The target is a SWIM-type domain-containing protein from Thermoprotei, or possibly one domain of it.

Target sequence: MSGSSPEDECSDISEGLGEKSREKAKKAAKEGRVVLVYKEPEIAFFLGSDGDYLVVPYTYCSCKDFSLNVIARKRRKACYHMLSYCLSKSMGTLVEHQVRDRVELTSFVRETLLGGRAEGLRKLINITESSRKGEK

Starting minibinder sequence: SREEIERIFREALRKPPAEAARILREGLRKFRDDPEDRRRIREVAEEEAEELERSPPPSDEDILFFIIFLDAAVQAA

All structures and binding effects described here were predicted by a model, and none was measured at the bench.

## Round 1: Glu53Leu and Leu64Asn

With Glu53Leu and Leu64Asn, the binder was far inferior to the starting design by the score. Glu53, in its third helix, had formed a hydrogen bond with target Thr106 and a salt bridge with Arg110, neither possible for a leucine side chain. Leu64, in the fourth helix, had rested against target Pro41 and Val56. The variant could not be docked reliably, and either mutation might have been responsible.

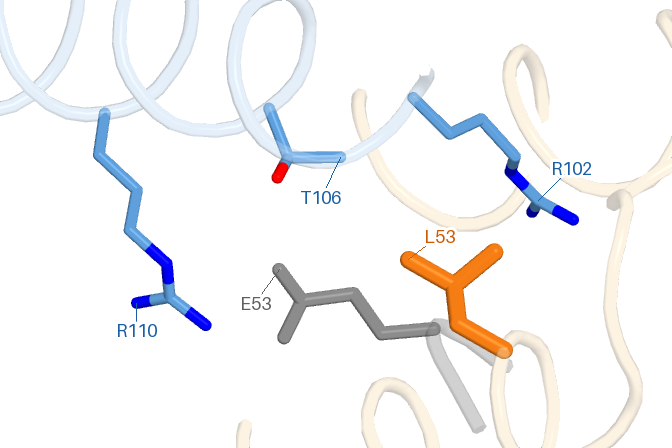
Glu53Leu laid onto the earlier design's pose, with the old side chain in gray, the new one in orange and target Arg102, Thr106 and Arg110 in blue. Dashes in these pictures mark polar contacts in a single prediction; the text goes by what most predictions agree on, which may be fewer bonds.

## Round 2: Ile63Val and Ile67Leu

Ile63Val and Ile67Leu together proved far inferior by the score, leaving no trustworthy pose. Both sites lay in the binder's fourth helix, where Ile63 had touched target Tyr38, Arg102 and Leu105, and Ile67 had met Ile43, Leu54, Tyr60 and Val109. Valine is one carbon shorter and leucine branches differently, so the loss suggested that shape mattered at one or both sites.

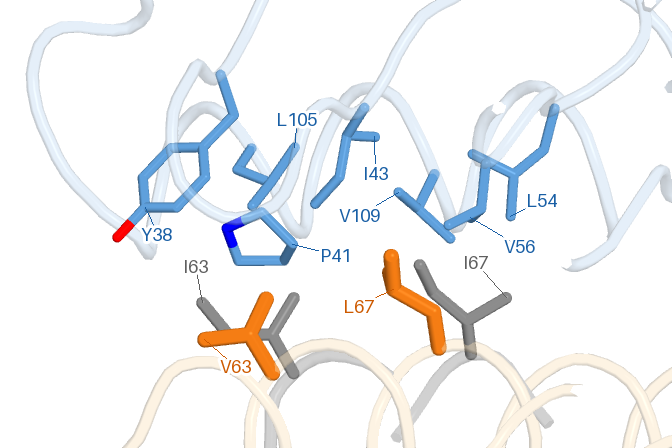
Ile63Val and Ile67Leu with target residues including Tyr38, Ile43, Leu54, Leu105 and Val109.

## Round 3: Ile67His

Ile67His was far inferior to the working design, still the starting sequence. The isoleucine had occupied a hydrophobic patch between the target's strands and its helical Val109. A flat, polar ring probably suited that patch poorly, though the model could not place the variant with confidence.

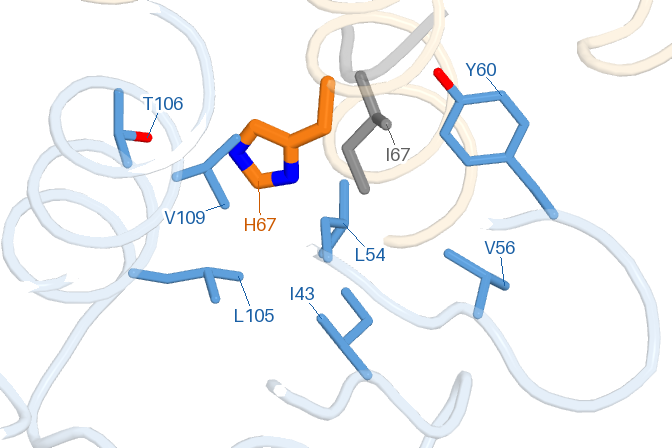
Ile67His with target residues including Ile43, Leu54, Tyr60 and Val109.

## Round 4: Phe66Ala

Phe66Ala produced a far inferior score. The phenylalanine, on the binder's fourth helix, had covered Thr106, Val109 and Arg110 along a target helix. No dependable complex emerged with alanine, whose lone methyl group presumably left much of that surface uncovered.

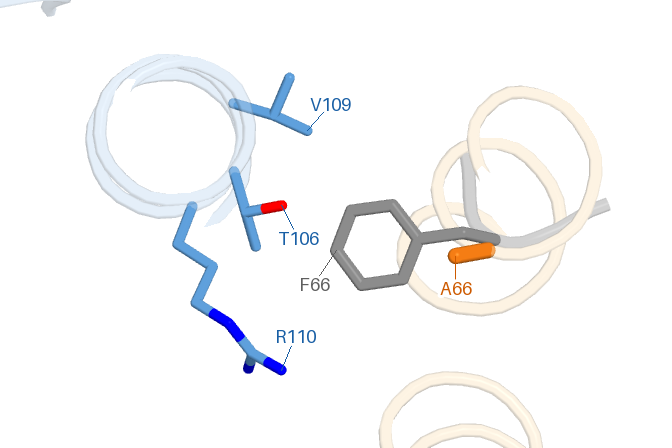
Phe66Ala with target Thr106, Val109 and Arg110.

## Round 5: Leu70Asn

By the score, Leu70Asn was far inferior, and its binding mode was uncertain. One turn beyond Phe66, the binder's leucine had lain against target Arg110 and Leu113. Burying an amide costs its hydrogen bonds to water, which likely made asparagine a poor replacement here.

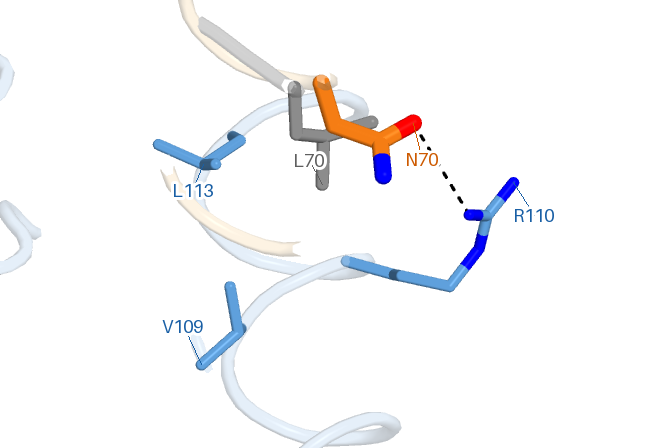
Leu70Asn with target Val109, Arg110 and Leu113.

## Round 6: Glu53Thr and Ile67Lys

The pair Glu53Thr and Ile67Lys came out far inferior, without a credible pose. Threonine lacked the charge to pair with target Arg110, while lysine brought a charge to the site facing target Ile43, Leu54 and Val109. That second change seemed the likelier cause, given Round 3, but the two were not separated.

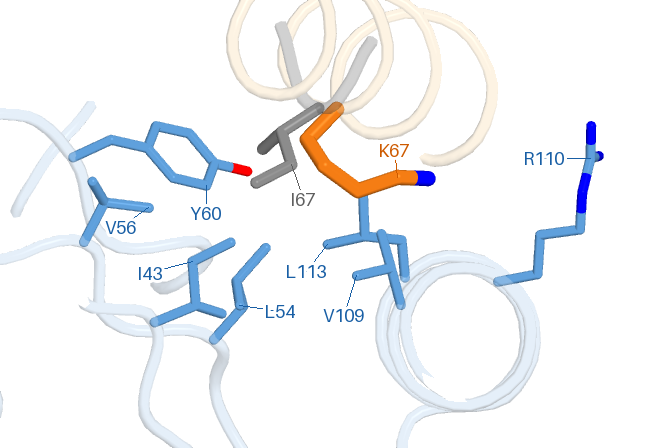
Ile67Lys laid onto the earlier design's pose, with target residues including Ile43, Leu54, Tyr60 and Val109.

## Round 7: Arg25Phe and Ser55Lys

Arg25Phe with Ser55Lys was far superior by the score, and both mutations entered the working design. In the binder's second helix, Arg25 had touched only target Ile71, whereas the phenylalanine spread across Ser67, Ile71 and Ala72. Loop residue 55 merely grazed target Arg102 before and after. Binder Ala21 and Ile68 also gained contact with target Tyr60, and binder Asp71 with Leu113. The ring's broader nonpolar coverage was a plausible explanation, although it was not tested alone.

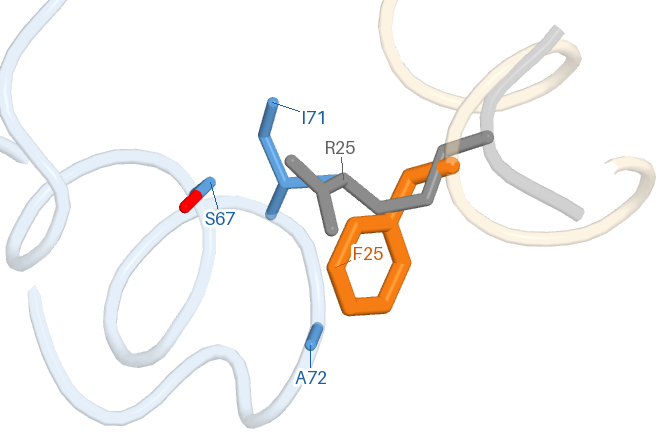
Arg25Phe with target Ser67, Ile71 and Ala72.

## Round 8: Asp71His

Against the new working design, Asp71His was far inferior. The aspartate, in the binder's fourth helix, had hydrogen-bonded to target Tyr60 and nestled against Tyr60, Ser62 and Leu113. Histidine kept all of this and added a hydrogen bond to the backbone of Ser62. The contacts did not account for the loss, a reminder that an extra hydrogen bond need not improve predicted binding.

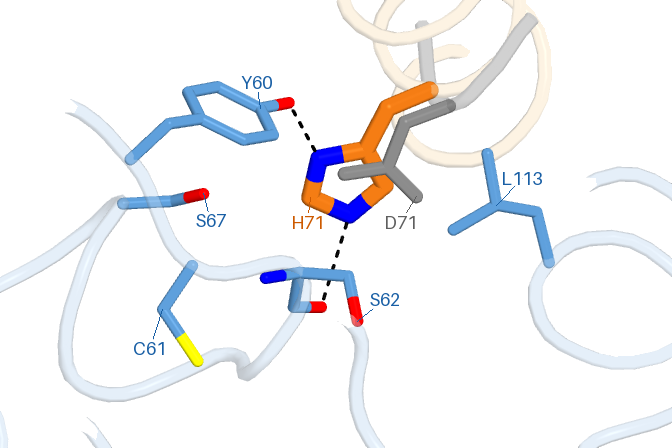
Asp71His with target residues including Tyr60, Ser62 and Leu113.

## Round 9: Ile68Leu and Val74Leu

Combining Ile68Leu and Val74Leu made the design far inferior by the score. On the binder's fourth helix, Ile68 had leaned on target Tyr60 and Val74 on Leu113. Both sites stayed hydrophobic, so altered branching or added bulk may have spoiled the fit, but the pose was too uncertain to tell.

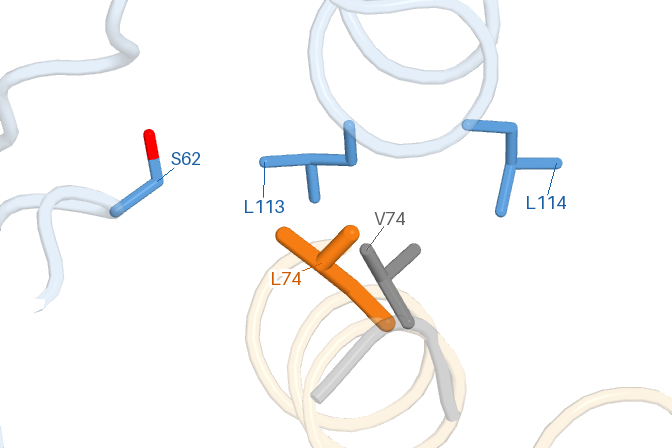
Val74Leu with target Ser62, Leu113 and Leu114.

## Round 10: Phe25Lys and Pro58Ile

A far inferior score followed Phe25Lys and Pro58Ile. Lysine hydrogen-bonded to target Ser67 and still touched Ile71, but gave up the ring's packing on Ser67 and Ala72. In the binder's loop, Ile58 kept proline's contact with target Arg102 and added a backbone hydrogen bond to it. Binder Ala21 and Ile68 lost target Tyr60, while Ile63 picked up Leu105. Reduced nonpolar coverage or a more flexible loop could each have outweighed the new bonds.

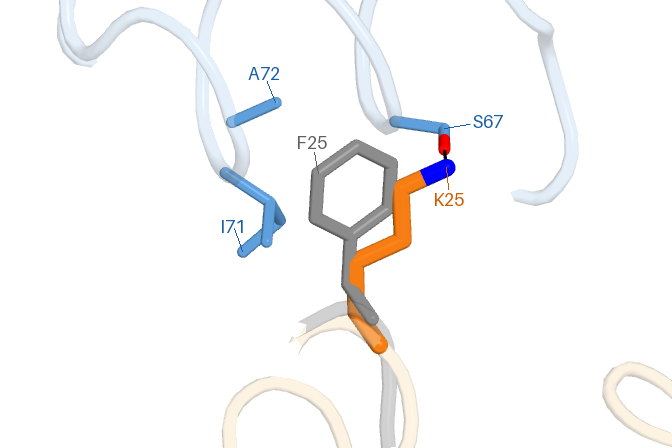
Phe25Lys with target Ser67, Ile71 and Ala72.

## Round 11: Ala21Val and Arg22Met

Ala21Val plus Arg22Met, both in the binder's second helix, was inferior by the score. Residue 21 traded target Tyr60 for Ile71, which residue 22 touched as either arginine or methionine. Binder Ile68 also lost Tyr60. The bulkier valine may have nudged the binder away from that tyrosine, though methionine could have contributed.

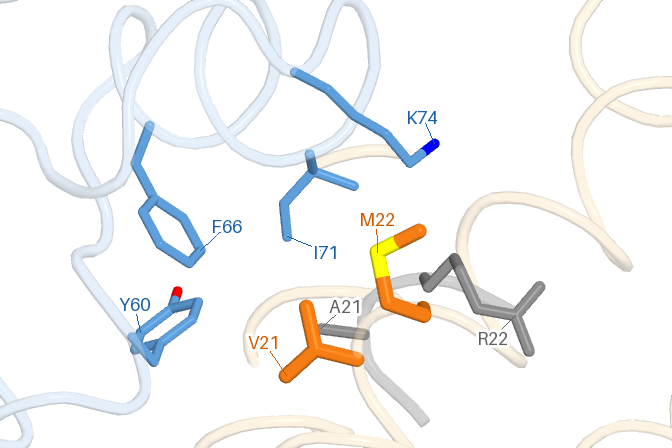
Ala21Val and Arg22Met with target Tyr60, Phe66, Ile71 and Lys74.

## Round 12: Asp60Pro and Asp71Asn

The score rated Asp60Pro with Asp71Asn superior, and both were carried forward. Binder Asp60, early in the fourth helix, had sat near the like charge of target Glu40. Proline removed that pairing, kept contact with target Pro41, and is generally well accommodated at the start of a helix.

Binder Asn71 retained the hydrogen bond to target Tyr60, though not the packing against it. It still touched Ser62 and Leu113 and bonded to the Ser62 backbone, while binder Gln75 gained a hydrogen bond to target Ser67. Histidine had made the same backbone bond in Round 8, so relief of repulsion or asparagine's compact shape seemed better explanations.

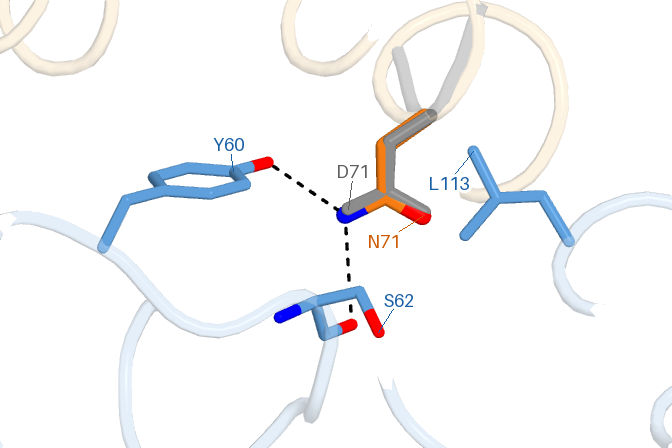
Asp71Asn with target Tyr60, Ser62 and Leu113.

## Round 13: Ala18Arg and Ile67Leu

Ala18Arg and Ile67Leu gave a variant far inferior to the working design. In the binder's second helix, Ala18 had only brushed target Thr59, and arginine reached Ile71. Leu67 kept target Ile43, Leu54 and Val109 but lost Tyr60. Binder Leu52 also lost its backbone hydrogen bond to target Arg102, and Glu53 came away from Thr106, suggesting a disturbance beyond the mutated sites.

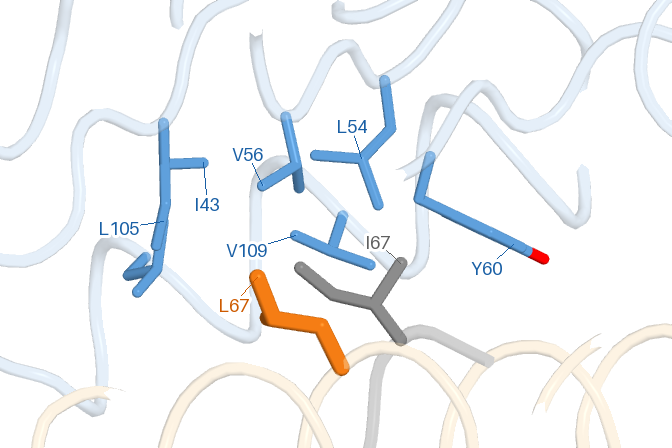
Ile67Leu with target residues including Ile43, Leu54, Tyr60 and Val109.

## Round 14: Ile67Leu

On its own, Ile67Leu was far inferior by the score. Leucine again missed target Tyr60, and neighboring binder Phe66 lost Arg110. This mutation was therefore enough to cause a large predicted loss. Since leucine and isoleucine are isomers, the patch apparently required a particular shape as well as hydrophobicity.

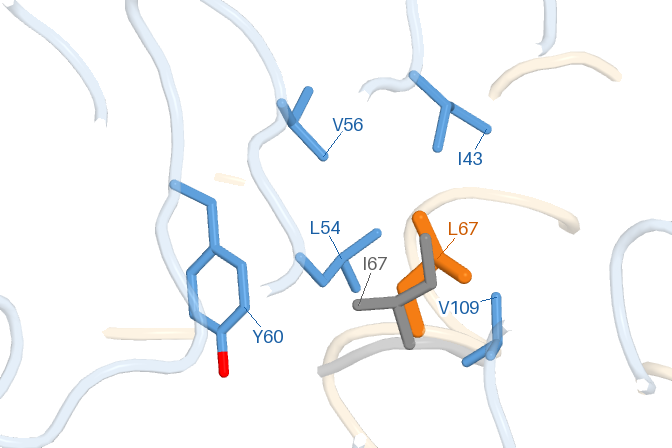
Ile67Leu with target Ile43, Leu54, Val56, Tyr60 and Val109.

## Round 15: Phe25Leu and Glu50Lys

Phe25Leu with Glu50Lys left the score essentially level and was not adopted. Phe25 had by then been touching target Ser67, Leu68, Ile71 and Ala72, and leucine kept only the last two. Residue 50, in the binder's third helix, hardly met target Arg110 with either charge. Unless the mutations offset each other, nonpolar contact with Ile71 and Ala72 appeared sufficient at position 25.

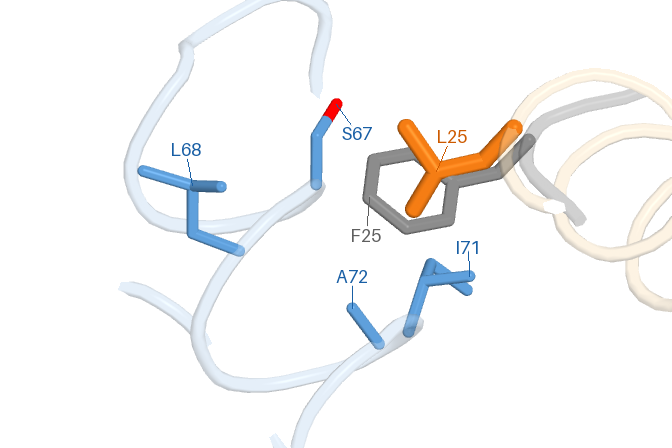
Phe25Leu with target Ser67, Leu68, Ile71 and Ala72.

## Round 16: Leu64Thr

Leu64Thr was superior by the score and joined the working design. Threonine kept leucine's contact with target Val56 but released Pro41. Next door, binder Ile63 shifted from target Tyr38 and Pro41 to Ile43 and Arg102. The smaller side chain may have let the helix settle differently. Unlike the asparagine of Round 1, threonine also offered a methyl group for Val56.

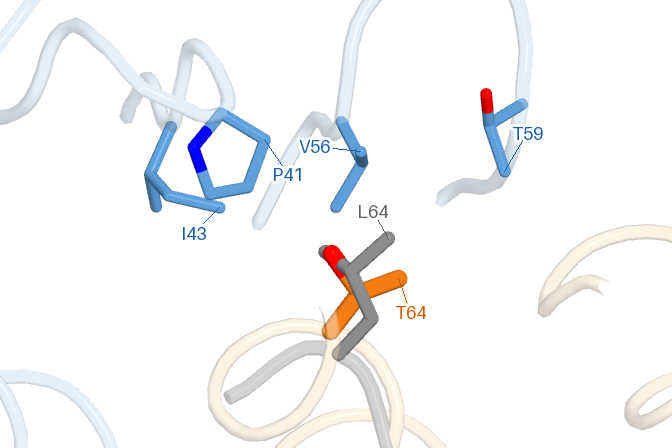
Leu64Thr with target Pro41, Ile43, Val56 and Thr59.

## Round 17: Glu53Ile

Glu53Ile scored on a par with the working design and was not kept. Isoleucine still touched target Thr106, but the hydrogen bonds to Thr106 and Arg102 and the salt bridge to Arg110 disappeared. Binder Glu50 paired with Arg110 instead, perhaps compensating. Elsewhere, binder Ile63 lost target Ile43, Arg102 and Leu105, Pro60 met Glu40, and Arg22 approached the like charge of Lys74. This tolerance hinted that the partner mutations mattered more in Rounds 1 and 6, although the substitutions and background differed.

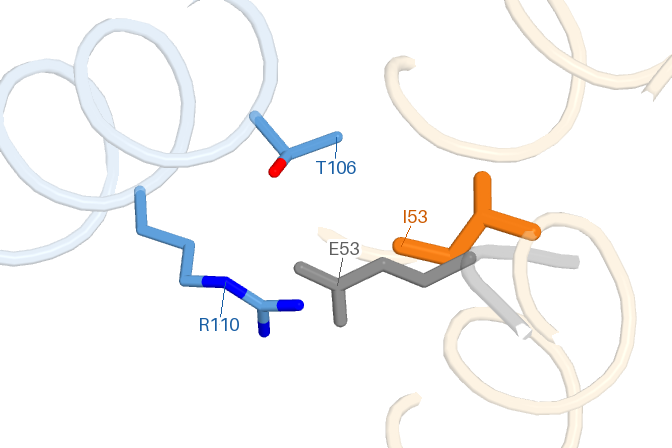
Glu53Ile with target Thr106 and Arg110.

## Round 18: Ala18Arg

Tried alone, Ala18Arg was neither superior nor inferior to any real extent, so alanine stayed. Where alanine had skimmed target Thr59, arginine hydrogen-bonded to the backbones of Tyr58 and Lys77 and lay against target Phe66. Binder Ile63 regained target Tyr38, while Phe25 lost Ile71. The gains may have been offset by that loss or by the cost of immobilizing a long side chain.

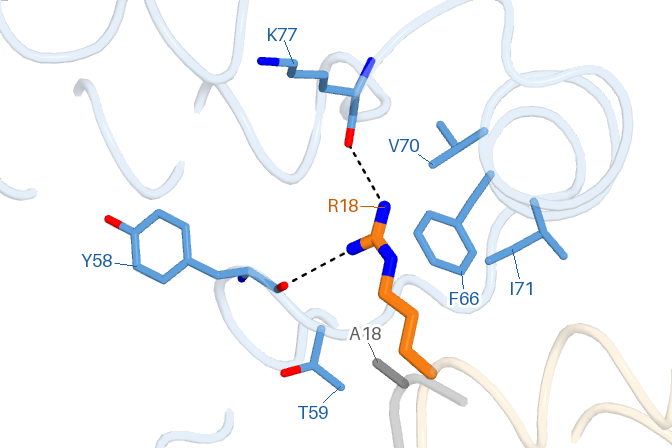
Ala18Arg with target residues including Tyr58, Thr59, Phe66 and Lys77.

## What the predictions favor

The best design was the one from Round 16, carrying Arg25Phe, Ser55Lys, Asp60Pro, Leu64Thr and Asp71Asn. It was far superior to the start by the score, with a confidently modelled interface.

Final sequence: SREEIERIFREALRKPPAEAARILFEGLRKFRDDPEDRRRIREVAEEEAEELERKPPPSPEDITFFIIFLNAAVQAA

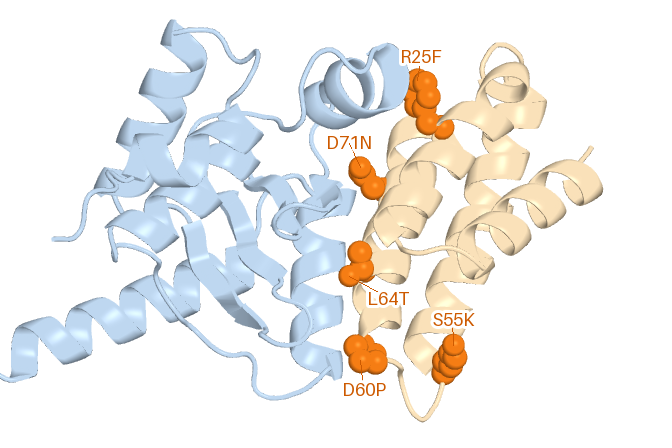
The final complex, with the target in pale blue, the binder in pale orange and side chains that differ from the start as orange spheres.

The predictions favor a closely fitted hydrophobic face on the binder's fourth helix. Position 67 needs isoleucine against target Ile43, Leu54, Tyr60 and Val109, while Phe66 and Leu70 supply large nonpolar side chains along the target helix from Thr106 to Leu113. Binder Ile63, Ile68 and Val74 are best retained, though they were changed only in pairs.

Around this core, the model prefers threonine to leucine at binder position 64, beside target Val56. Paired mutations support phenylalanine or leucine at 25 against target Ile71 and Ala72, proline at 60 near target Glu40, and asparagine at 71 bonding to target Tyr60 and Ser62. Binder positions 18 and 53 appear more forgiving.

The predictions argue against shrinking binder Phe66, making 67 or 70 polar, swapping Ile67 for leucine, or placing histidine at 71. They also caution against an acidic residue beside target Glu40, and against giving up nonpolar packing for extra hydrogen bonds.